Mutating a minibinder against a DinB-like protein

The starting design is an 83-residue minibinder with four helices. It lays its second helix across the helical surface of its target, a DinB-like domain-containing protein from Algisphaera agarilytica, with support mainly from its first and fourth. All structures and outcomes described here are computed predictions, and none comes from an experiment.

Target sequence: MADSHAHALLRFKLALTEEQPTIKPYDEAATVGLADSMTGDVEDALLMLEAIHRRWVVLLRGMQATDFARNYIHPEHGQTFTLDQVLADYPWHARHHAGQIIWLREHHGWS

Starting binder sequence: SPFTKNRPIIRRILRKLQKKGVPKAELNGFLQFLLGYFLSLVYRKSDDEADEASAAALNKIDKALDDDDDDEAARVIYEAANN

On binder helix 1, F3 rests against target L46, L49, E50 and H53, while R7 and R11 form salt bridges with target E50 and E43. Along helix 2, binder L31, L35, L39 and Y43 cover a largely nonpolar stretch that includes target L46, H53, W56, Y90 and L87. Binder D47, on helix 3, pairs with target R61, and helix 4 reaches target L104 and W110. Each trial mutates the best binder so far, the incumbent, and is judged against it. Mutations carry forward only when they produce a new incumbent.

Trial 1. What do N28→H and Q32→N, both on helix 2, do to the starting design?

Result: The variant is a better predicted binder and becomes the incumbent. Binder N28 lay against target M1, whereas H28 meets target V42 and hydrogen-bonds to the backbone of target G40. The shorter N32 stays against target M1, H5 and H97 but gives up the hydrogen bond to the M1 backbone. Histidine's new footing may help, though neither mutation is tested alone.

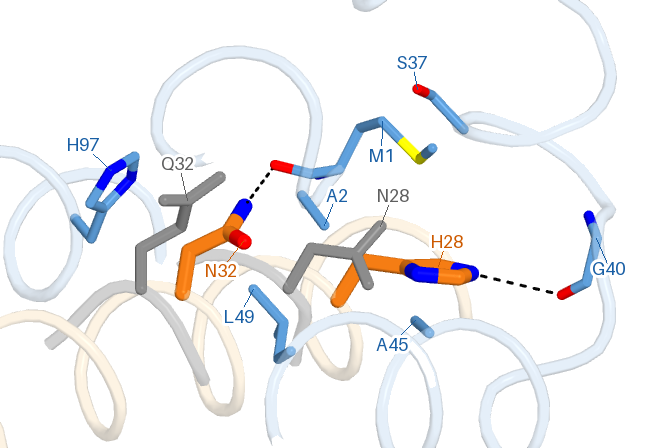
Q32→N and N28→H near target M1, G40 and H97, with old side chains in gray, new ones in orange and target residues in blue. Throughout, dashed lines are the polar contacts of just the one model drawn; only those that persist from model to model count as bonds in the text.

Trial 2. How does the binder fare with two new aspartates, L17→D and A74→D?

Result: It underperforms in silico. On helix 4, position 74 trades contact with target H108 for a salt bridge to target R105. Position 17, on helix 1, has no stable target partner before or after. The ion pair may not repay the cost of placing charges at formerly nonpolar helical positions.

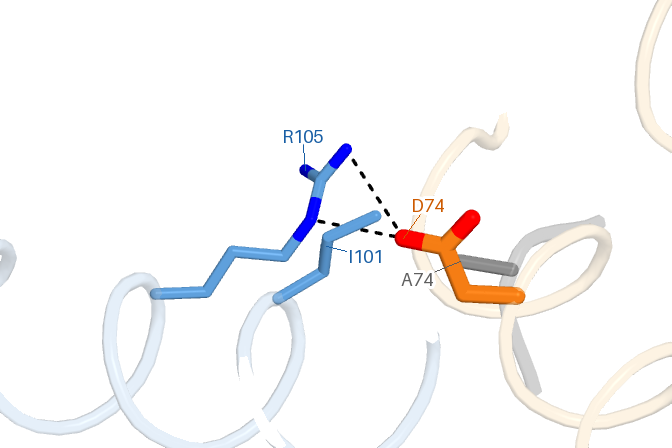
A74→D near target I101 and R105, with the old binder overlaid on the new pose.

Trial 3. What follows from L39→F on helix 2 together with D70→I on helix 4?

Result: The pair is computed to be unfavorable. Binder F39 keeps leucine's partners, target W56 and Y90, and adds target L60 and L87. Position 70 goes from grazing target W103 to leaning on target R105. However, binder H28 loses its hydrogen bond to target G40, so the added bulk may unsettle helix 2.

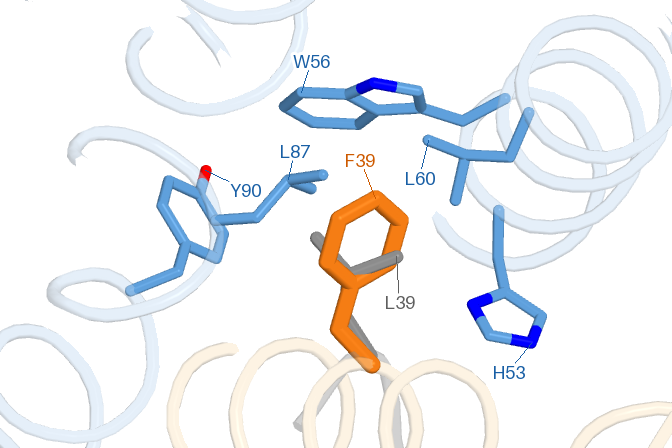
L39→F among target W56, L60, L87 and Y90.

Trial 4. Do E26→Q and F33→Y, both on helix 2, help or hurt?

Result: The variant is inferior by the score. Position 26 loses its charge and moves from target I101 to L104. Binder Y33 meets target A94, H97 and A98, just as phenylalanine did. Partly burying the new hydroxyl could be costly, but the contacts offer no clear cause.

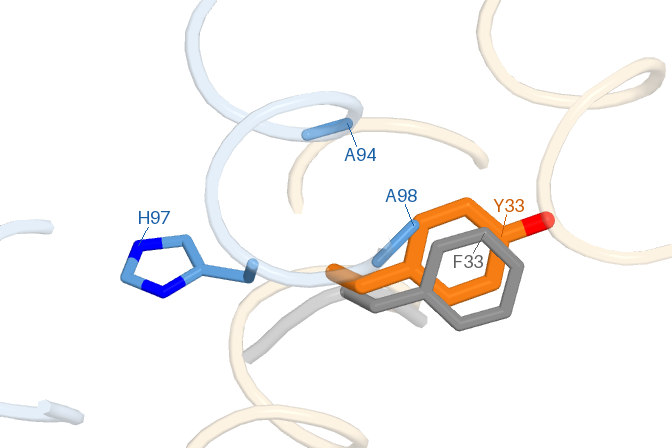
F33→Y beside target A94, H97 and A98.

Trial 5. What happens when A74→G removes a methyl group from helix 4?

Result: The design is about level by the score, and the incumbent stays. Alanine sat against target H108, which glycine only brushes. That small contact appears to contribute little.

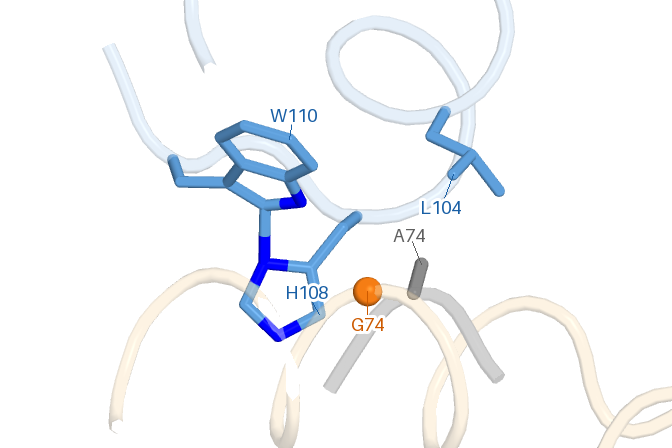
A74→G near target L104, H108 and W110.

Trial 6. How do P2→A on helix 1 and G36→L on helix 2 turn out?

Result: They give a poorer predicted binder. Position 2 skims target H53 either way. Where glycine hardly reached the target, L36 presses on target H5, Y90, H93 and A94. Meanwhile binder L35 leaves target L49 and I52, and binder H28 loses its hydrogen bond, suggesting that leucine fits only by displacing its neighbors.

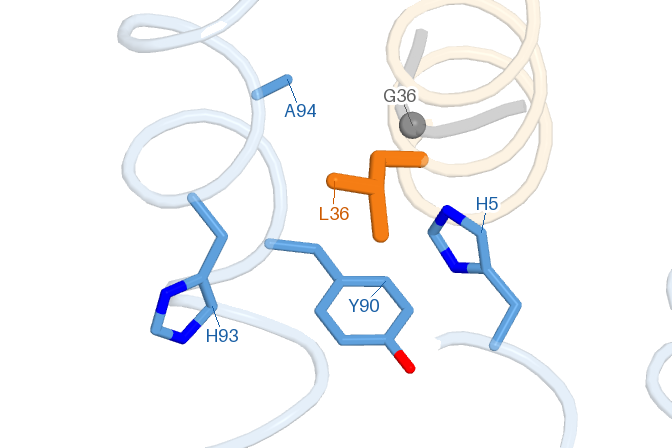
G36→L facing target H5, Y90, H93 and A94.

Trial 7. What is the effect of F3→M with D71→A?

Result: The pair is computed to be roughly neutral and is not kept. Binder M3 retains target L49, E50 and H53 but lets go of L46. Position 71, on helix 4, remains at the fringe of target H108. A long, flexible methionine seems able to cover much of the ring's role.

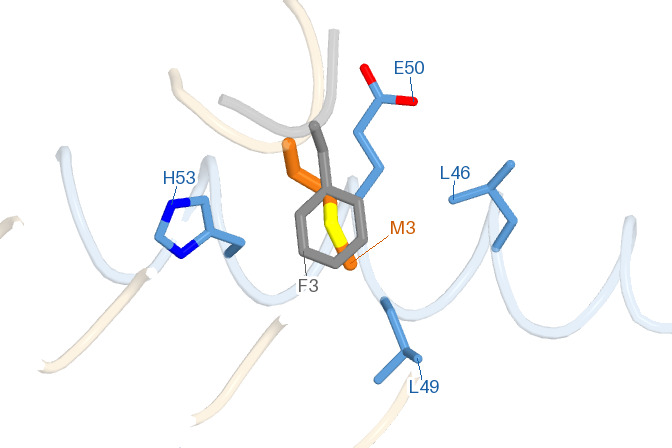
F3→M beside target L46, L49, E50 and H53.

Trial 8. Where does F38→I, on helix 2, leave the design?

Result: It underperforms the incumbent in silico. Binder F38 only grazed target H53, and isoleucine has no lasting target contact. The larger change is at binder F3, which leaves target L46, L49 and E50 for V57. The ring at 38 may therefore help position helix 1, despite its own marginal contact.

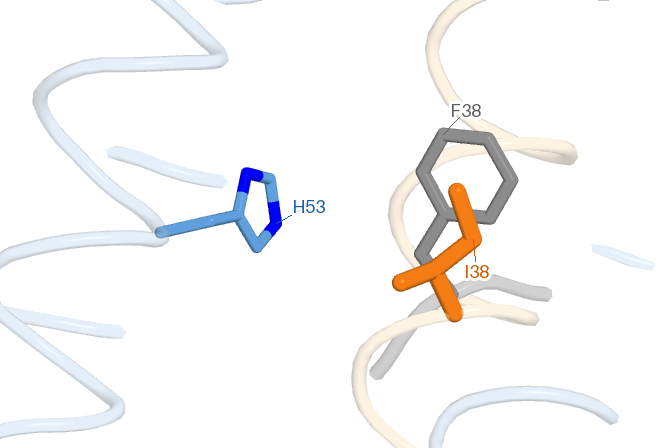
F38→I near target H53.

Trial 9. What comes of F3→L and L14→V, both on helix 1?

Result: The variant is far inferior by the score. Of the patch formed by target L46, L49, E50 and H53, binder L3 holds only H53. Binder V14 scarcely reaches target V42, on which leucine rested. Shortening both side chains plausibly thins the nonpolar packing of helix 1, though their shares cannot be separated.

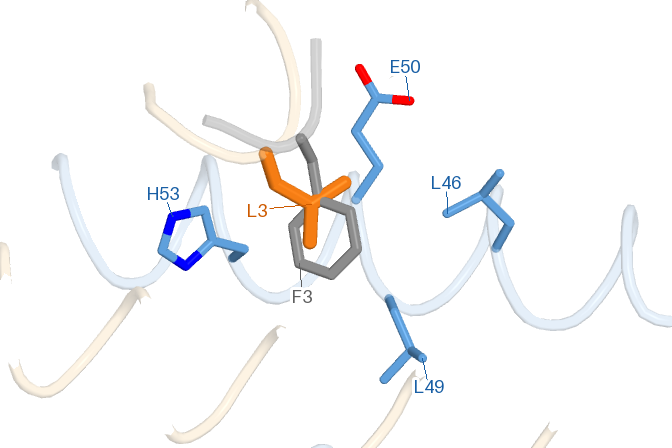
F3→L beside target L46, L49, E50 and H53.

Trial 10. What happens when G29→A adds a methyl group to helix 2?

Result: The mutation is computed to be favorable, and this design becomes the incumbent. Glycine lay just at the edge of target H97, Q100 and I101, while alanine settles against Q100. Binder E26 gains hydrogen bonds to the backbone of target I102 and W103, and binder L65 meets target W103. The methyl probably fills a small gap, and alanine also favors a helix more than glycine does.

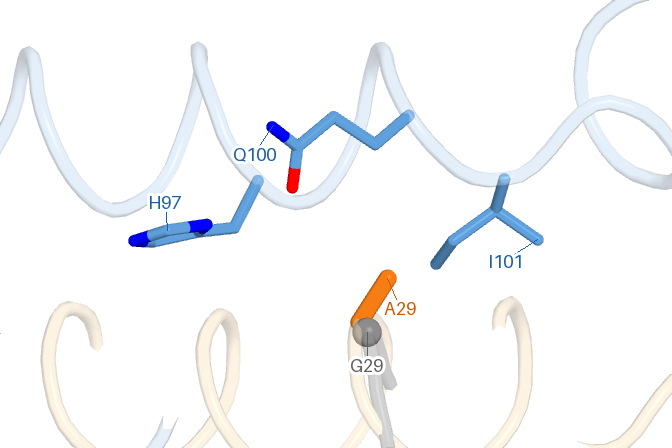
G29→A facing target H97, Q100 and I101.

Trial 11. How does the design respond to Y78→D on helix 4?

Result: It is a poorer predicted binder. The tyrosine lay against target H108 and W110, whereas aspartate touches target I102. Binder L17 and V22 also lose target W103. A small charged group seems ill suited to replacing a broad ring among these aromatic residues.

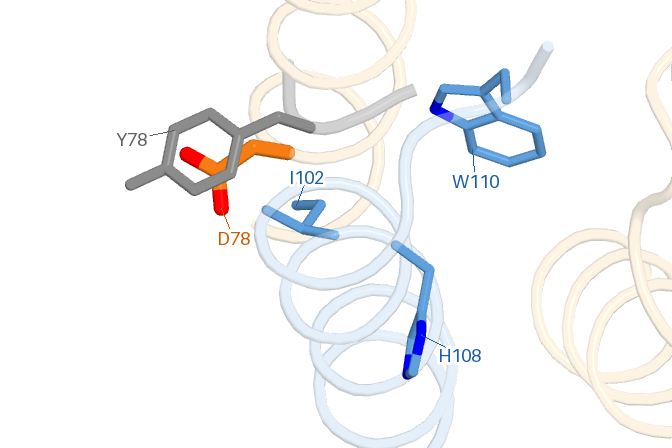
Y78→D near target I102, H108 and W110.

Trial 12. What if L39→F is paired with D70→E?

Result: This combination is inferior by the score. Binder F39 again reaches target L60 and L87, now at the expense of H53, and binder H28 again loses its hydrogen bond. Binder E70 keeps target W103 and H107 and adds a hydrogen bond to the latter. Two setbacks with different partners cast suspicion on F39 without isolating it.

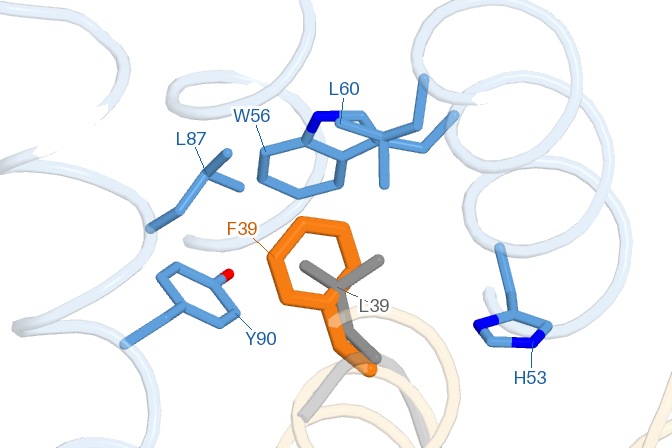
L39→F among target H53, W56, L60, L87 and Y90.

Trial 13. Do L35→I on helix 2 and D47→E on helix 3 change the prediction?

Result: The variant underperforms in silico. Binder I35 keeps target H5, L49 and H53 but loses I52, while E47 preserves the salt bridge to target R61. Isoleucine branches close to the backbone and may sit awkwardly in this helix, although the longer acid could also contribute.

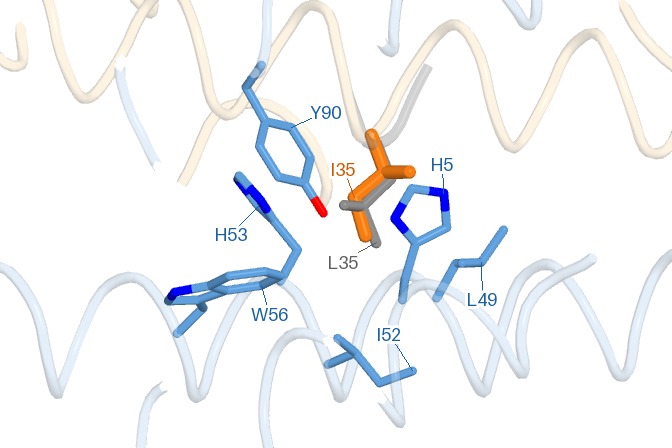
L35→I near target H5, L49, I52 and H53.

Trial 14. What do L39→E and V42→L on the binder's helix 2 bring?

Result: They are computed to be strongly unfavorable. Binder E39 stays against target W56 and Y90 and forms hydrogen bonds to target H53 and W56, but these probably cannot pay for stripping water from a carboxylate. Binder position 42 shifts from target V57 to H53 and loses its backbone hydrogen bond to target R61. Either mutation could be costly.

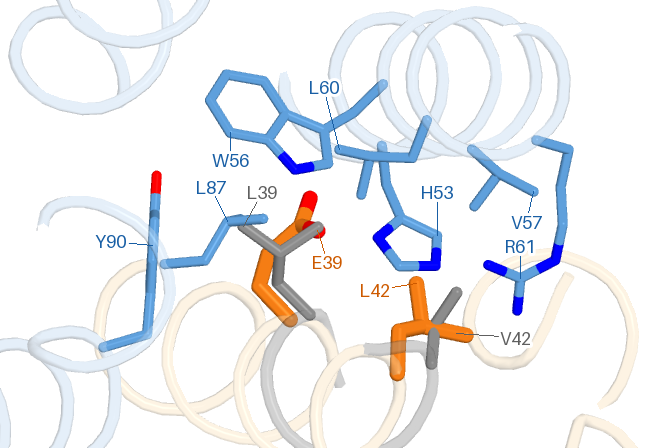
L39→E and V42→L with target H53, W56, V57, R61 and Y90.

Trial 15. How do T4→R on helix 1 and K45→Q in a loop compare with the incumbent?

Result: The variant performs about the same in silico and is not kept. Position 4 loses its hydrogen bond to target E50 and puts a positive charge near target R54. Position 45 loses a faint contact with target R61. Both changes look unhelpful, so the contacts do not readily explain the tolerance.

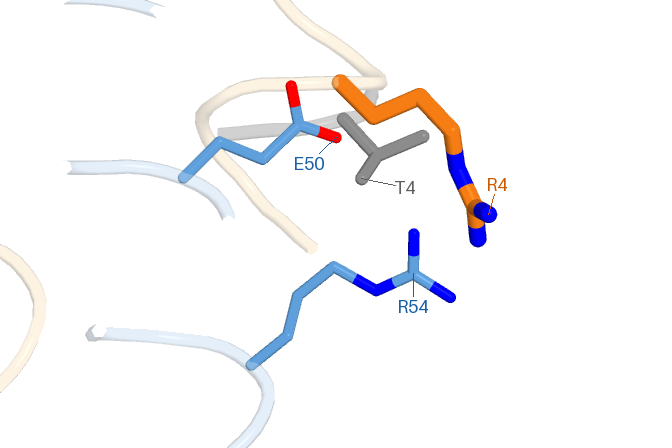
T4→R near target E50 and R54.

Trial 16. What about F3→L combined with K45→D?

Result: This is a much poorer predicted binder. Binder L3 keeps target L49, E50 and H53 but loses L46, and D45 lacks lysine's slight contact with target R61. Both variants carrying L3 fall far behind, yet methionine kept these same partners in a neutral trial. Leucine's shape or the charge reversal at 45 may matter, as the lost L46 contact alone cannot explain the drop.

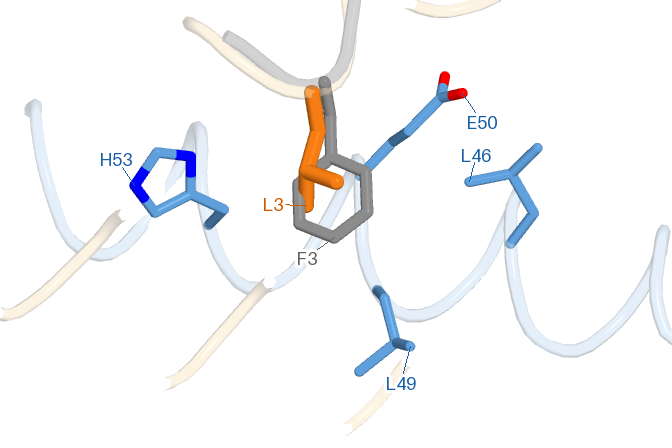
F3→L with target L46, L49, E50 and H53.

Trial 17. What follows from L31→M on helix 2 together with D70→E?

Result: The design is essentially unchanged by the score, so the incumbent stands. Binder M31 covers target V42, A45 and L46, as leucine did. Binder E70 keeps target H107 and exchanges W103 for W110. Its apparent harmlessness here points further toward F39 as the trouble in trial 12.

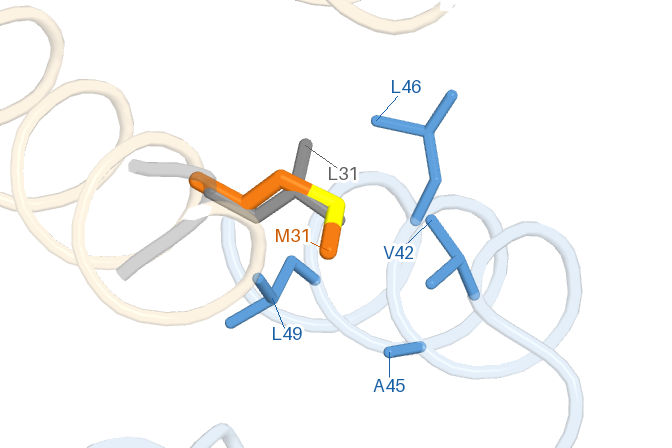
L31→M beside target V42, A45 and L46.

Trial 18. How do the neighboring mutations L35→A and G36→A fare?

Result: The variant outperforms the incumbent in silico and replaces it. Binder A35 keeps target H5 while giving up L49, I52 and H53. Binder A36 nestles against target Y90, H93 and A94, where glycine made little contact. Nearby, binder L39 gains target L87 and binder S40 gains target Y90. Trimming one position while filling the next may seat helix 2 more snugly, but the credit belongs to the pair.

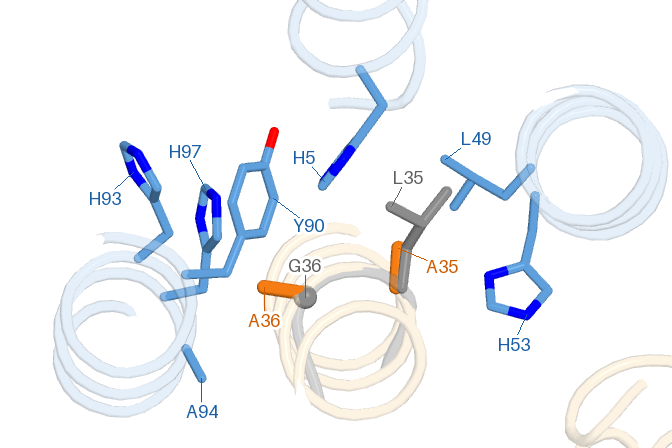
L35→A and G36→A among target H5, L49, H53, Y90, H93 and A94.

Trial 19. What does the added hydroxyl of F3→Y do?

Result: The variant is a comparable predicted binder and is not kept. Tyrosine covers target L46, L49, E50 and H53, just as phenylalanine does, suggesting that the ring supplies the useful surface and the hydroxyl adds little.

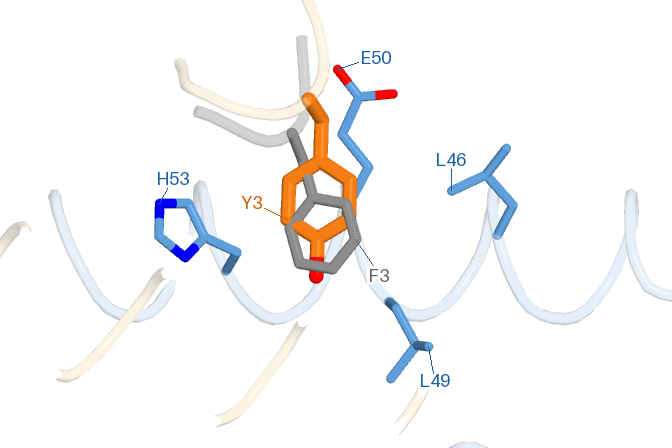
F3→Y against target L46, L49, E50 and H53.

The best design overall comes from trial 18. It carries N28→H, G29→A, Q32→N, L35→A and G36→A, all on helix 2. It is far superior to the starting design by the score, and its interface is predicted with confidence.

Final binder sequence: SPFTKNRPIIRRILRKLQKKGVPKAELHAFLNFLAAYFLSLVYRKSDDEADEASAAALNKIDKALDDDDDDEAARVIYEAANN

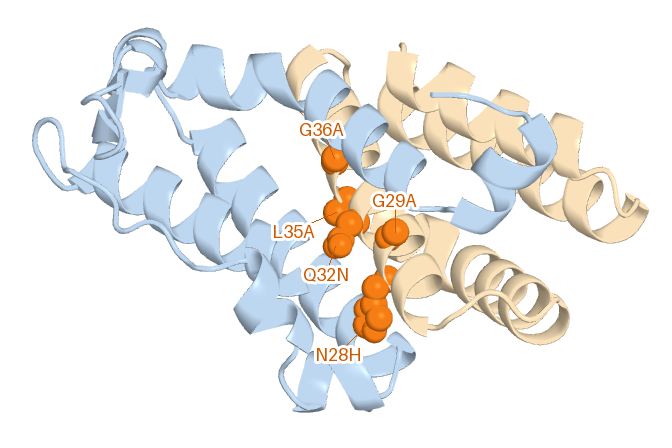
The final complex, with the target in pale blue, the binder in pale orange and side chains that differ from the start as orange spheres.

Against this target, the predictions favor a closely fitted helix 2. Alanine suits binder position 29 against target Q100, and paired alanines suit 35 and 36 against target H5, Y90, H93 and A94. Binder H28 and N32 are favored together, facing target V42 and target M1, H5 and H97 respectively. Leucine remains the preferred residue at binder 39, among target W56, L87 and Y90.

Around that core, the predictions favor an aromatic ring or methionine at binder 3, beside target L49, E50 and H53, and retaining the rings of binder F38 and Y78. The best design also keeps salt bridges from binder R7, R11 and D47 to target E50, E43 and R61. They disfavor aspartate at 78 and isoleucine at 38 and, on the evidence of paired mutations, leucine at 3 or 36 and phenylalanine or glutamate at 39. Extra bulk that gains local contacts while dislodging its neighbors is predicted to serve this surface less well than a small side chain that fits.